Side-chain preferences of a minibinder against a YdhG-like protein

A phenylalanine near the C-terminus of the target presents its aromatic ring on a largely helical surface, among leucines, threonines, glutamines and glutamates. The target is a YdhG-like domain-containing protein from Gammaproteobacteria, and the binder is a helical minibinder of 80 residues. All structures and binding outcomes described here are computed predictions, and none has been measured experimentally.

Target sequence: MKPASVEDYIASKPPNAQQRLRELQSYLRATVAEAQDLLKWGKPALVDDGILFVYAAAKNHISLHPTPSVVAQLQNQLGSHEYSENTIKFPINEPIPSTLVTTIAELRVFEKNSLGIKWR

Starting binder sequence: SMAALRRLLRQLMRLVRRFVKGKIPARETLRKVHKLRREVQQELREAQRAGSEAGIIAANVQLIMLNQLQARVEARIRRQ

Here is the predicted structure of the unmutated complex.
Amino acid sequence: MKPASVEDYIASKPPNAQQRLRELQSYLRATVAEAQDLLKWGKPALVDDGILFVYAAAKNHISLHPTPSVVAQLQNQLGSHEYSENTIKFPINEPIPSTLVTTIAELRVFEKNSLGIKWR
Amino acid sequence: SMAALRRLLRQLMRLVRRFVKGKIPARETLRKVHKLRREVQQELREAQRAGSEAGIIAANVQLIMLNQLQARVEARIRRQ
């Protein structure tokens, strides 16, 4: 059964993934209170006049997709977290780092509002 | 401190909003960018001395934001 909402997506995951997804969602939402939780390509997204972030659970990690611009600018601040072009990974068995996620979200919101950078 | 960095972020966000809305001239915006950069750099040094990973990350991201705003302001000045 494909999820019909972000809440259904989260509920469809194992308990540890549910916990991490709710932590991530909460930290992202704290920065973007007016954003909507929507599915994009079957994955949770936060949307406010365009996509701000997409995120998803995998077997051993949670993936966050802010934009390639945010990942490129923050790579020296990601510590030991794995990353690629538009992905930052968080181990599923550890708490989501609230300060790092809040900082990622603030930079993404800033680049959208100041520079008009779209998620794509 | 994290409290100081949160206050500086609010000032930065207000500055960018005012600049985008045309409420503050580009050259004045640039002066305020330089002032905020110095304050954020001081907070970065304090976070480094304290071993505060959270403070270091927050300060460096604010410096990135200031770099982005500065580039936009400088481009507007070149067009005038």

In the starting model, binder helix 1 places L12, M13 and V16 against that phenylalanine, target F110. Binder helix 3 runs from A54, beside target T99, to R72, beside target S114 and L115. Each variant is built on and compared with the best design so far, called the parent sequence, and every replacement is in the binder.

L12A is predicted to be neutral, and the parent sequence is retained. The leucine rests against target F110, whereas alanine only grazes the ring. This particular contact seems to contribute little, perhaps because other binder residues also cover the phenylalanine.

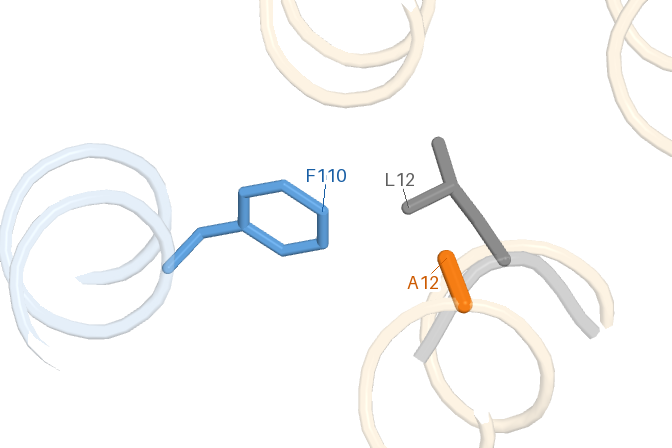
L12A beside target F110, with the old side chain in gray, the new one in orange and the target in blue. Throughout, dashed lines are the polar contacts of just the one model drawn; a bond that most other predictions lack is treated as absent in the text.

V16A is strongly favored by the calculation and enters the parent sequence. Alanine keeps the valine's contacts with target F110 and S114, while the surrounding interface shifts. Binder R17 now meets target S114, binder V20 meets target L115, and binder Q68 moves its hydrogen bond from target Q73 to E111. Binder I57 leaves target T103, and binder R72 gives up its hydrogen bond to the S114 backbone. The smaller side chain probably lets helix 1 settle more closely against the target.

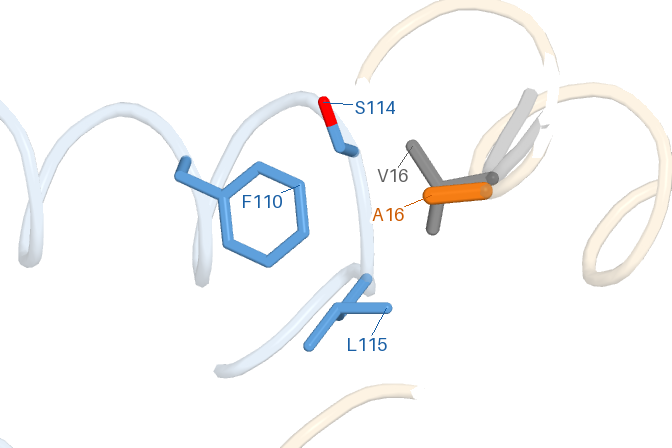
V16A with target F110, S114 and L115, the old binder superimposed on the new pose.

R17Y is predicted to be deleterious and is set aside. Arginine lies against target S114, but tyrosine makes only glancing contact with N113 and S114. A rigid ring may follow this edge of the site less easily than a flexible chain.

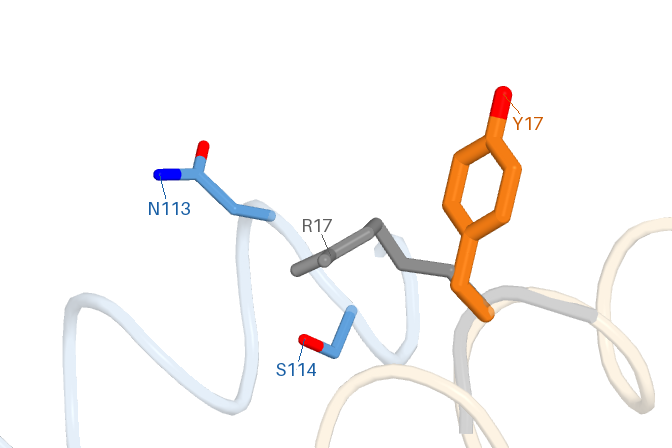
R17Y beside target N113 and S114.

The calculation disfavors L69Q, so leucine stays. Its marginal contact with target L115 gives way to an equally marginal one with F110. Elsewhere, binder R17 leaves target S114, binder V20 slips from L115 to S114, and the hydrogen bond from binder Q68 to target E111 disappears. New contacts with target E106 and T99 do not compensate, suggesting that even a peripheral residue can affect how the helices sit.

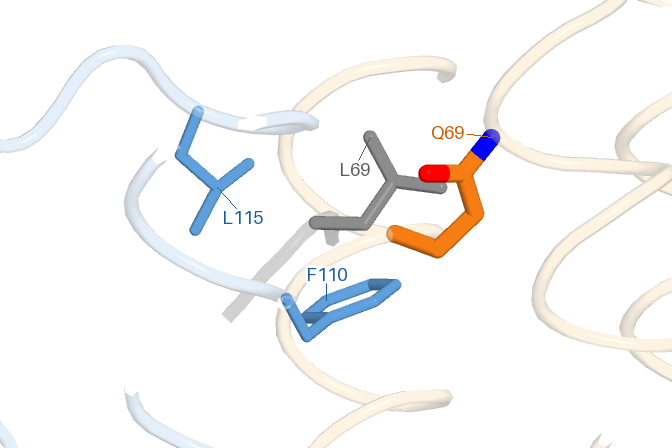
L69Q with target F110 and L115.

The variant combining L12K and R72L is predicted to be deleterious and is not kept. K12 scarcely reaches target F110. In the parent sequence, R72 lies against target L115 and hydrogen-bonds to its backbone, whereas a leucine side chain cannot form that bond and only brushes L115. Binder Q68 also loses its bond to target E111. Either replacement, or both, could be responsible.

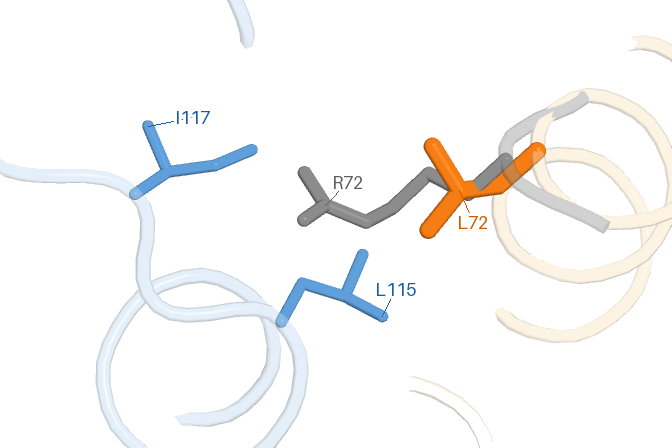
R72L beside target L115 and I117.

M65Y together with L69A is strongly disfavored, and both are discarded. Binder M65 normally sits among target E106, L107 and F110, with binder L69 at the fringe of L115. The variant cannot be placed reliably on the target, so its contacts are unknown. Tyrosine may fit poorly in a space that suits flexible methionine, but its effect cannot be separated from that of L69A.

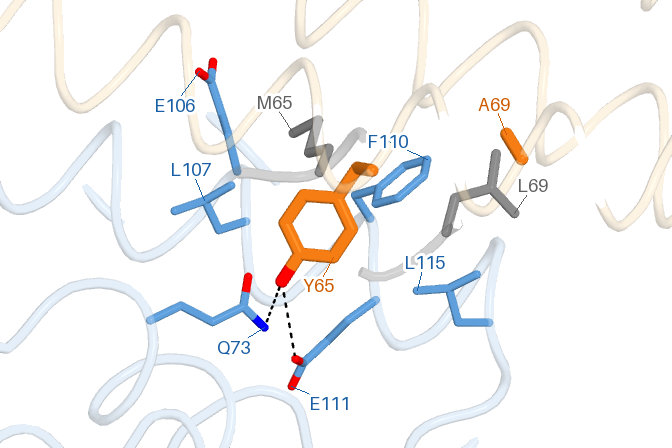
M65Y and L69A with target Q73, E106, L107, F110, E111 and L115.

V61Y is predicted to be highly deleterious, leaving the parent sequence unchanged. Valine nestles against target T103 and L107, and with tyrosine no dependable binding arrangement emerges. A likely reason is that the helices approach too closely here to admit a large aromatic group.

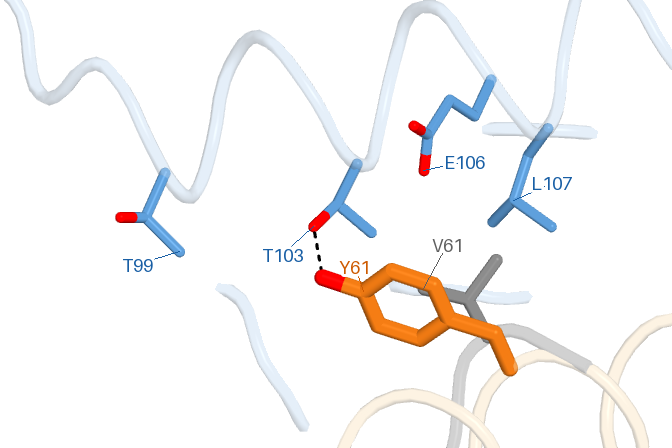
V61Y with target T99, T103, E106 and L107.

A16I is heavily disfavored by the calculation and is dropped. Alanine fits against target F110 and S114, while the isoleucine variant has no well-defined position on the target. Taken with the comparison to valine, this suggests that a bulky, β-branched side chain holds helix 1 away from the surface.

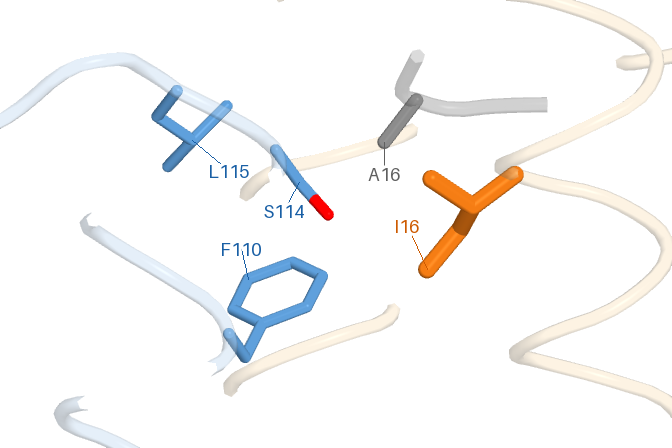
A16I beside target F110, S114 and L115.

For R17K the prediction is neutral, and arginine is retained. Lysine lies against target S114 just as arginine does. Both side chains are long, flexible and positively charged, which plausibly makes them interchangeable here.

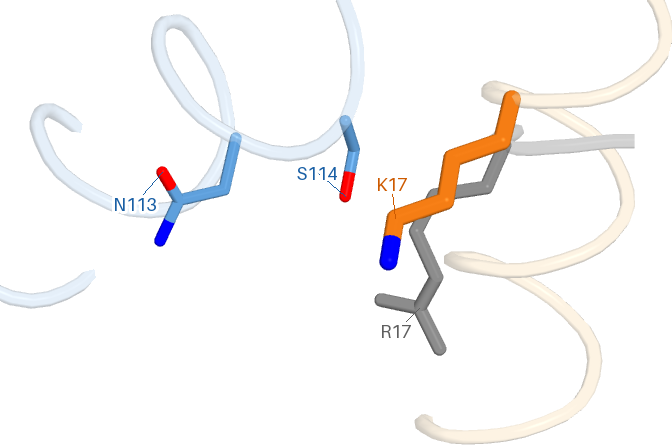
R17K beside target N113 and S114.

I64V is predicted to be strongly deleterious and is not adopted. Isoleucine spans target Q73 and L107, but valine, one carbon shorter, reaches only Q73. The bond from binder Q68 to target E111 is also lost, although binder I57 regains target T103. The size of the penalty suggests that nonpolar contact with L107 matters considerably.

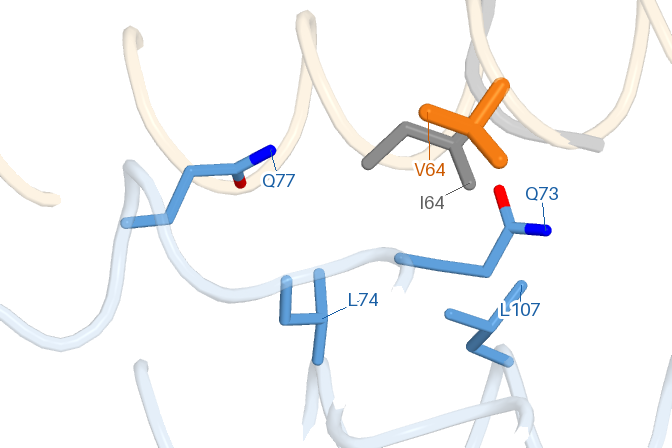
I64V with target Q73, L74, Q77 and L107.

A16S is disfavored, and alanine remains. Serine keeps the contact with target F110 and adds a hydrogen bond to S114, while helix 3 picks up target T103 and Q77. However, the contacts that binder R17, V20 and Q68 acquired with V16A all disappear. The hydroxyl appears to alter the seating of the binder, at a cost greater than its hydrogen bond repays.

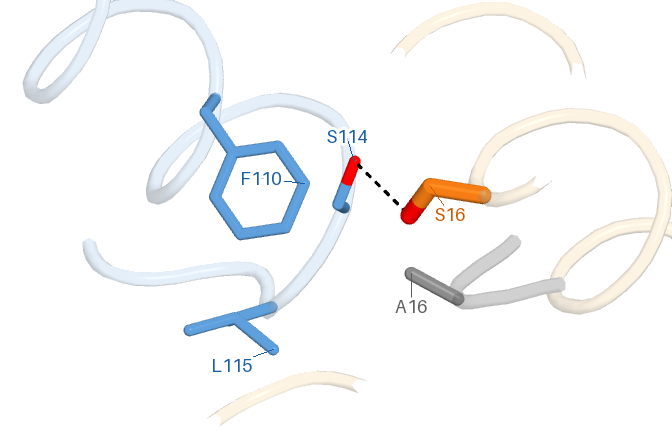
A16S beside target F110, S114 and L115.

The calculation strongly disfavors L69E, which is set aside. Glutamate skims target F110 and S114 in place of L115. Binder R17 and V20 lose their contacts with S114 and L115, and binder Q68 and R72 return to their starting hydrogen bonds. Since glutamine is also disfavored, though less so, polarity seems unwelcome at position 69, and a negative charge may add repulsion from the glutamates of the site.

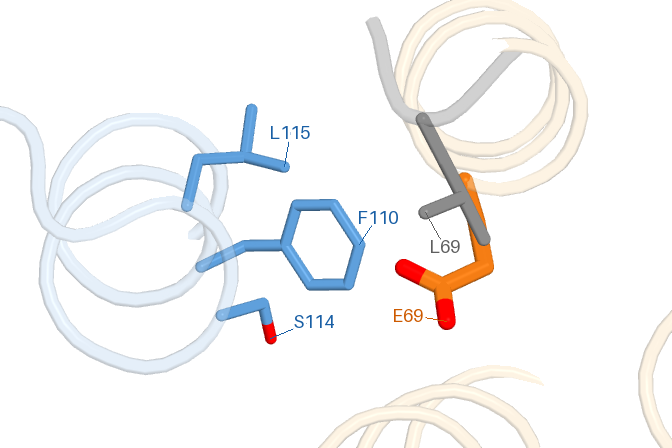
L69E with target F110, S114 and L115.

R72I is predicted to be deleterious, so the parent sequence stands. Isoleucine still lies against target L115 but cannot hydrogen-bond to its backbone. The binder gains contacts with target T99, T103 and E106, while binder R17, V20 and Q68 lose theirs with S114, L115 and E111, respectively. Arginine may therefore help to hold this end of the interface in a way that nonpolar contact alone does not.

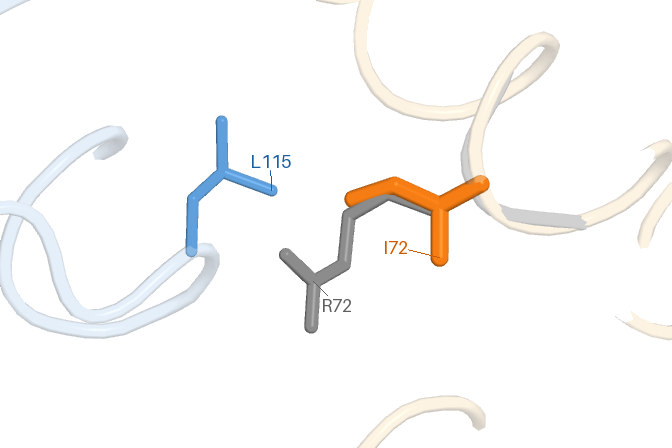
R72I beside target L115, the old binder superimposed on the new pose.

Pairing I64S with R72N is strongly disfavored, and neither is carried forward. S64 hydrogen-bonds to target Q77 and still touches L107, but loses Q73 and offers much less nonpolar surface. N72 lacks the bond to the target L115 backbone and only skirts L115 and I117. Single replacements show that both positions are sensitive, so both may contribute.

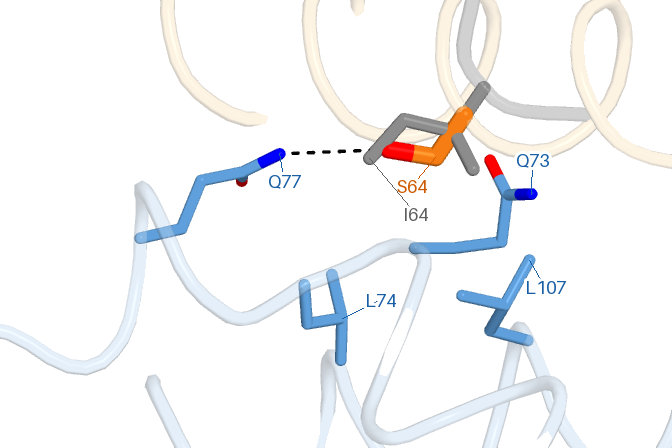
I64S with target Q73, L74, Q77 and L107.

V61Y with I64T is predicted to be highly deleterious and is discarded. The original residues together cover target Q73, T103 and L107, and the variant yields no trustworthy model of the complex. V61Y has a similar effect alone, so the result says little about threonine at position 64.

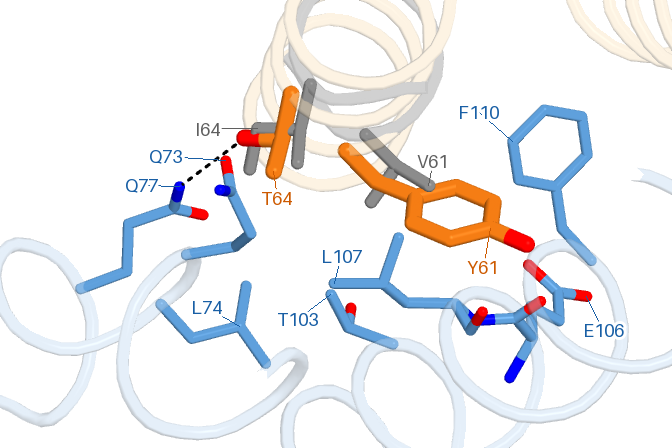
V61Y and I64T with target Q73, L74, Q77, T103, E106, L107 and F110.

I64L is predicted to be beneficial and joins the parent sequence. Leucine keeps the contact with target L107 and releases Q73. Binder R72 gains target I117, while binder M65 loses L107. Because leucine and isoleucine are isomers, the advantage presumably comes from shape, with the branch lying farther from the backbone, although the contacts alone do not explain it.

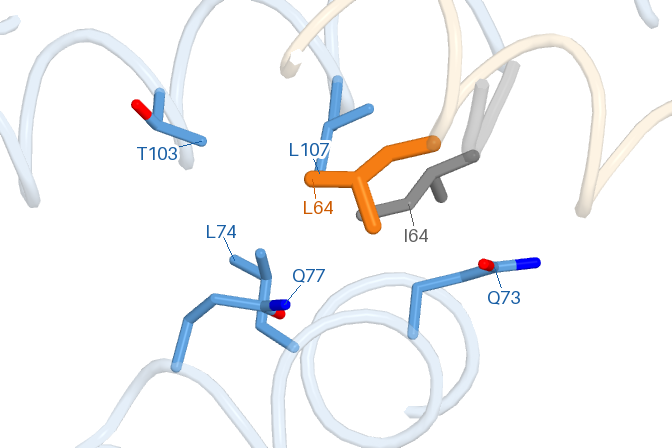
I64L with target Q73, L74, Q77, T103 and L107.

M13Q combined with I57H is favored by the calculation, and this variant becomes the parent sequence. Glutamine lies against target F110 as methionine did. At position 57, the isoleucine's contact with target T99 is exchanged for a hydrogen bond from histidine to target E106. A polar partner for that carboxylate is a plausible source of the gain, but neither replacement is tested alone.

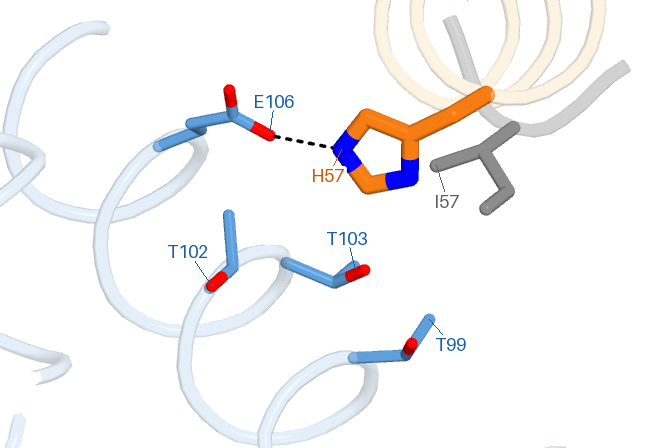
I57H with target T99, T102, T103 and E106.

R17N is predicted to be neutral, and arginine is kept. Asparagine loses the packing against target S114, but the hydrogen bond between the backbones of binder residue 17 and S114 persists. That bond requires no particular side chain, which may explain the tolerance.

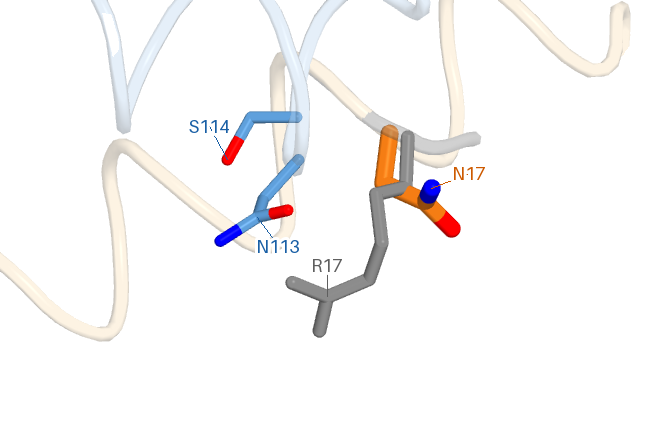
R17N beside target N113 and S114.

The best design of the series carries M13Q, V16A, I57H and I64L. The calculation strongly favors it over the starting binder and models its interface with confidence.

Final binder sequence: SMAALRRLLRQLQRLARRFVKGKIPARETLRKVHKLRREVQQELREAQRAGSEAGIHAANVQLLMLNQLQARVEARIRRQ

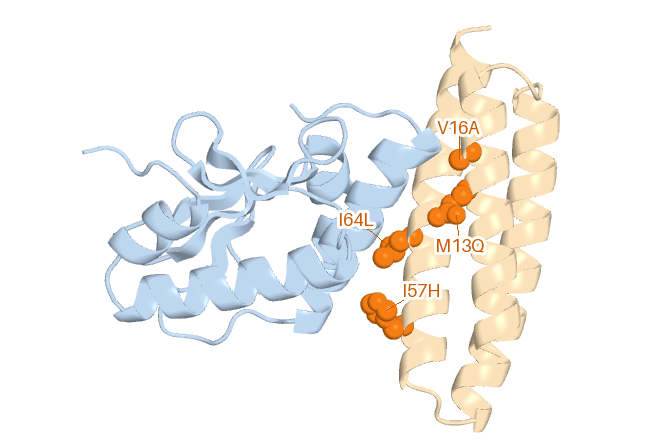
The final complex, with the target in pale blue, the binder in pale orange and the side chains that differ from the start as orange spheres.

On helix 1, the predictions favor a very small, nonpolar side chain at position 16, facing target F110, S114 and L115. Alanine is preferred to serine and greatly preferred to valine or isoleucine. Its neighbors are more permissive: position 12 tolerates alanine in the starting design, and position 17 accepts arginine, lysine or asparagine, though tyrosine is disfavored.

On helix 3, they favor well-fitted nonpolar side chains over target T103, L107 and F110: valine at 61, leucine at 64 and methionine at 65, the last examined only in a double replacement. Polar residues flank this core. Binder H57, favored jointly with Q13, bonds to target E106, and binder Q68 bonds to target E111, an interaction lost in many disfavored variants. Arginine is the preferred residue among those tried at 72. The changes to avoid, according to the calculation, are added bulk at 16, tyrosine at 61, a shorter side chain at 64, a polar or acidic residue at 69, and a purely nonpolar one at 72.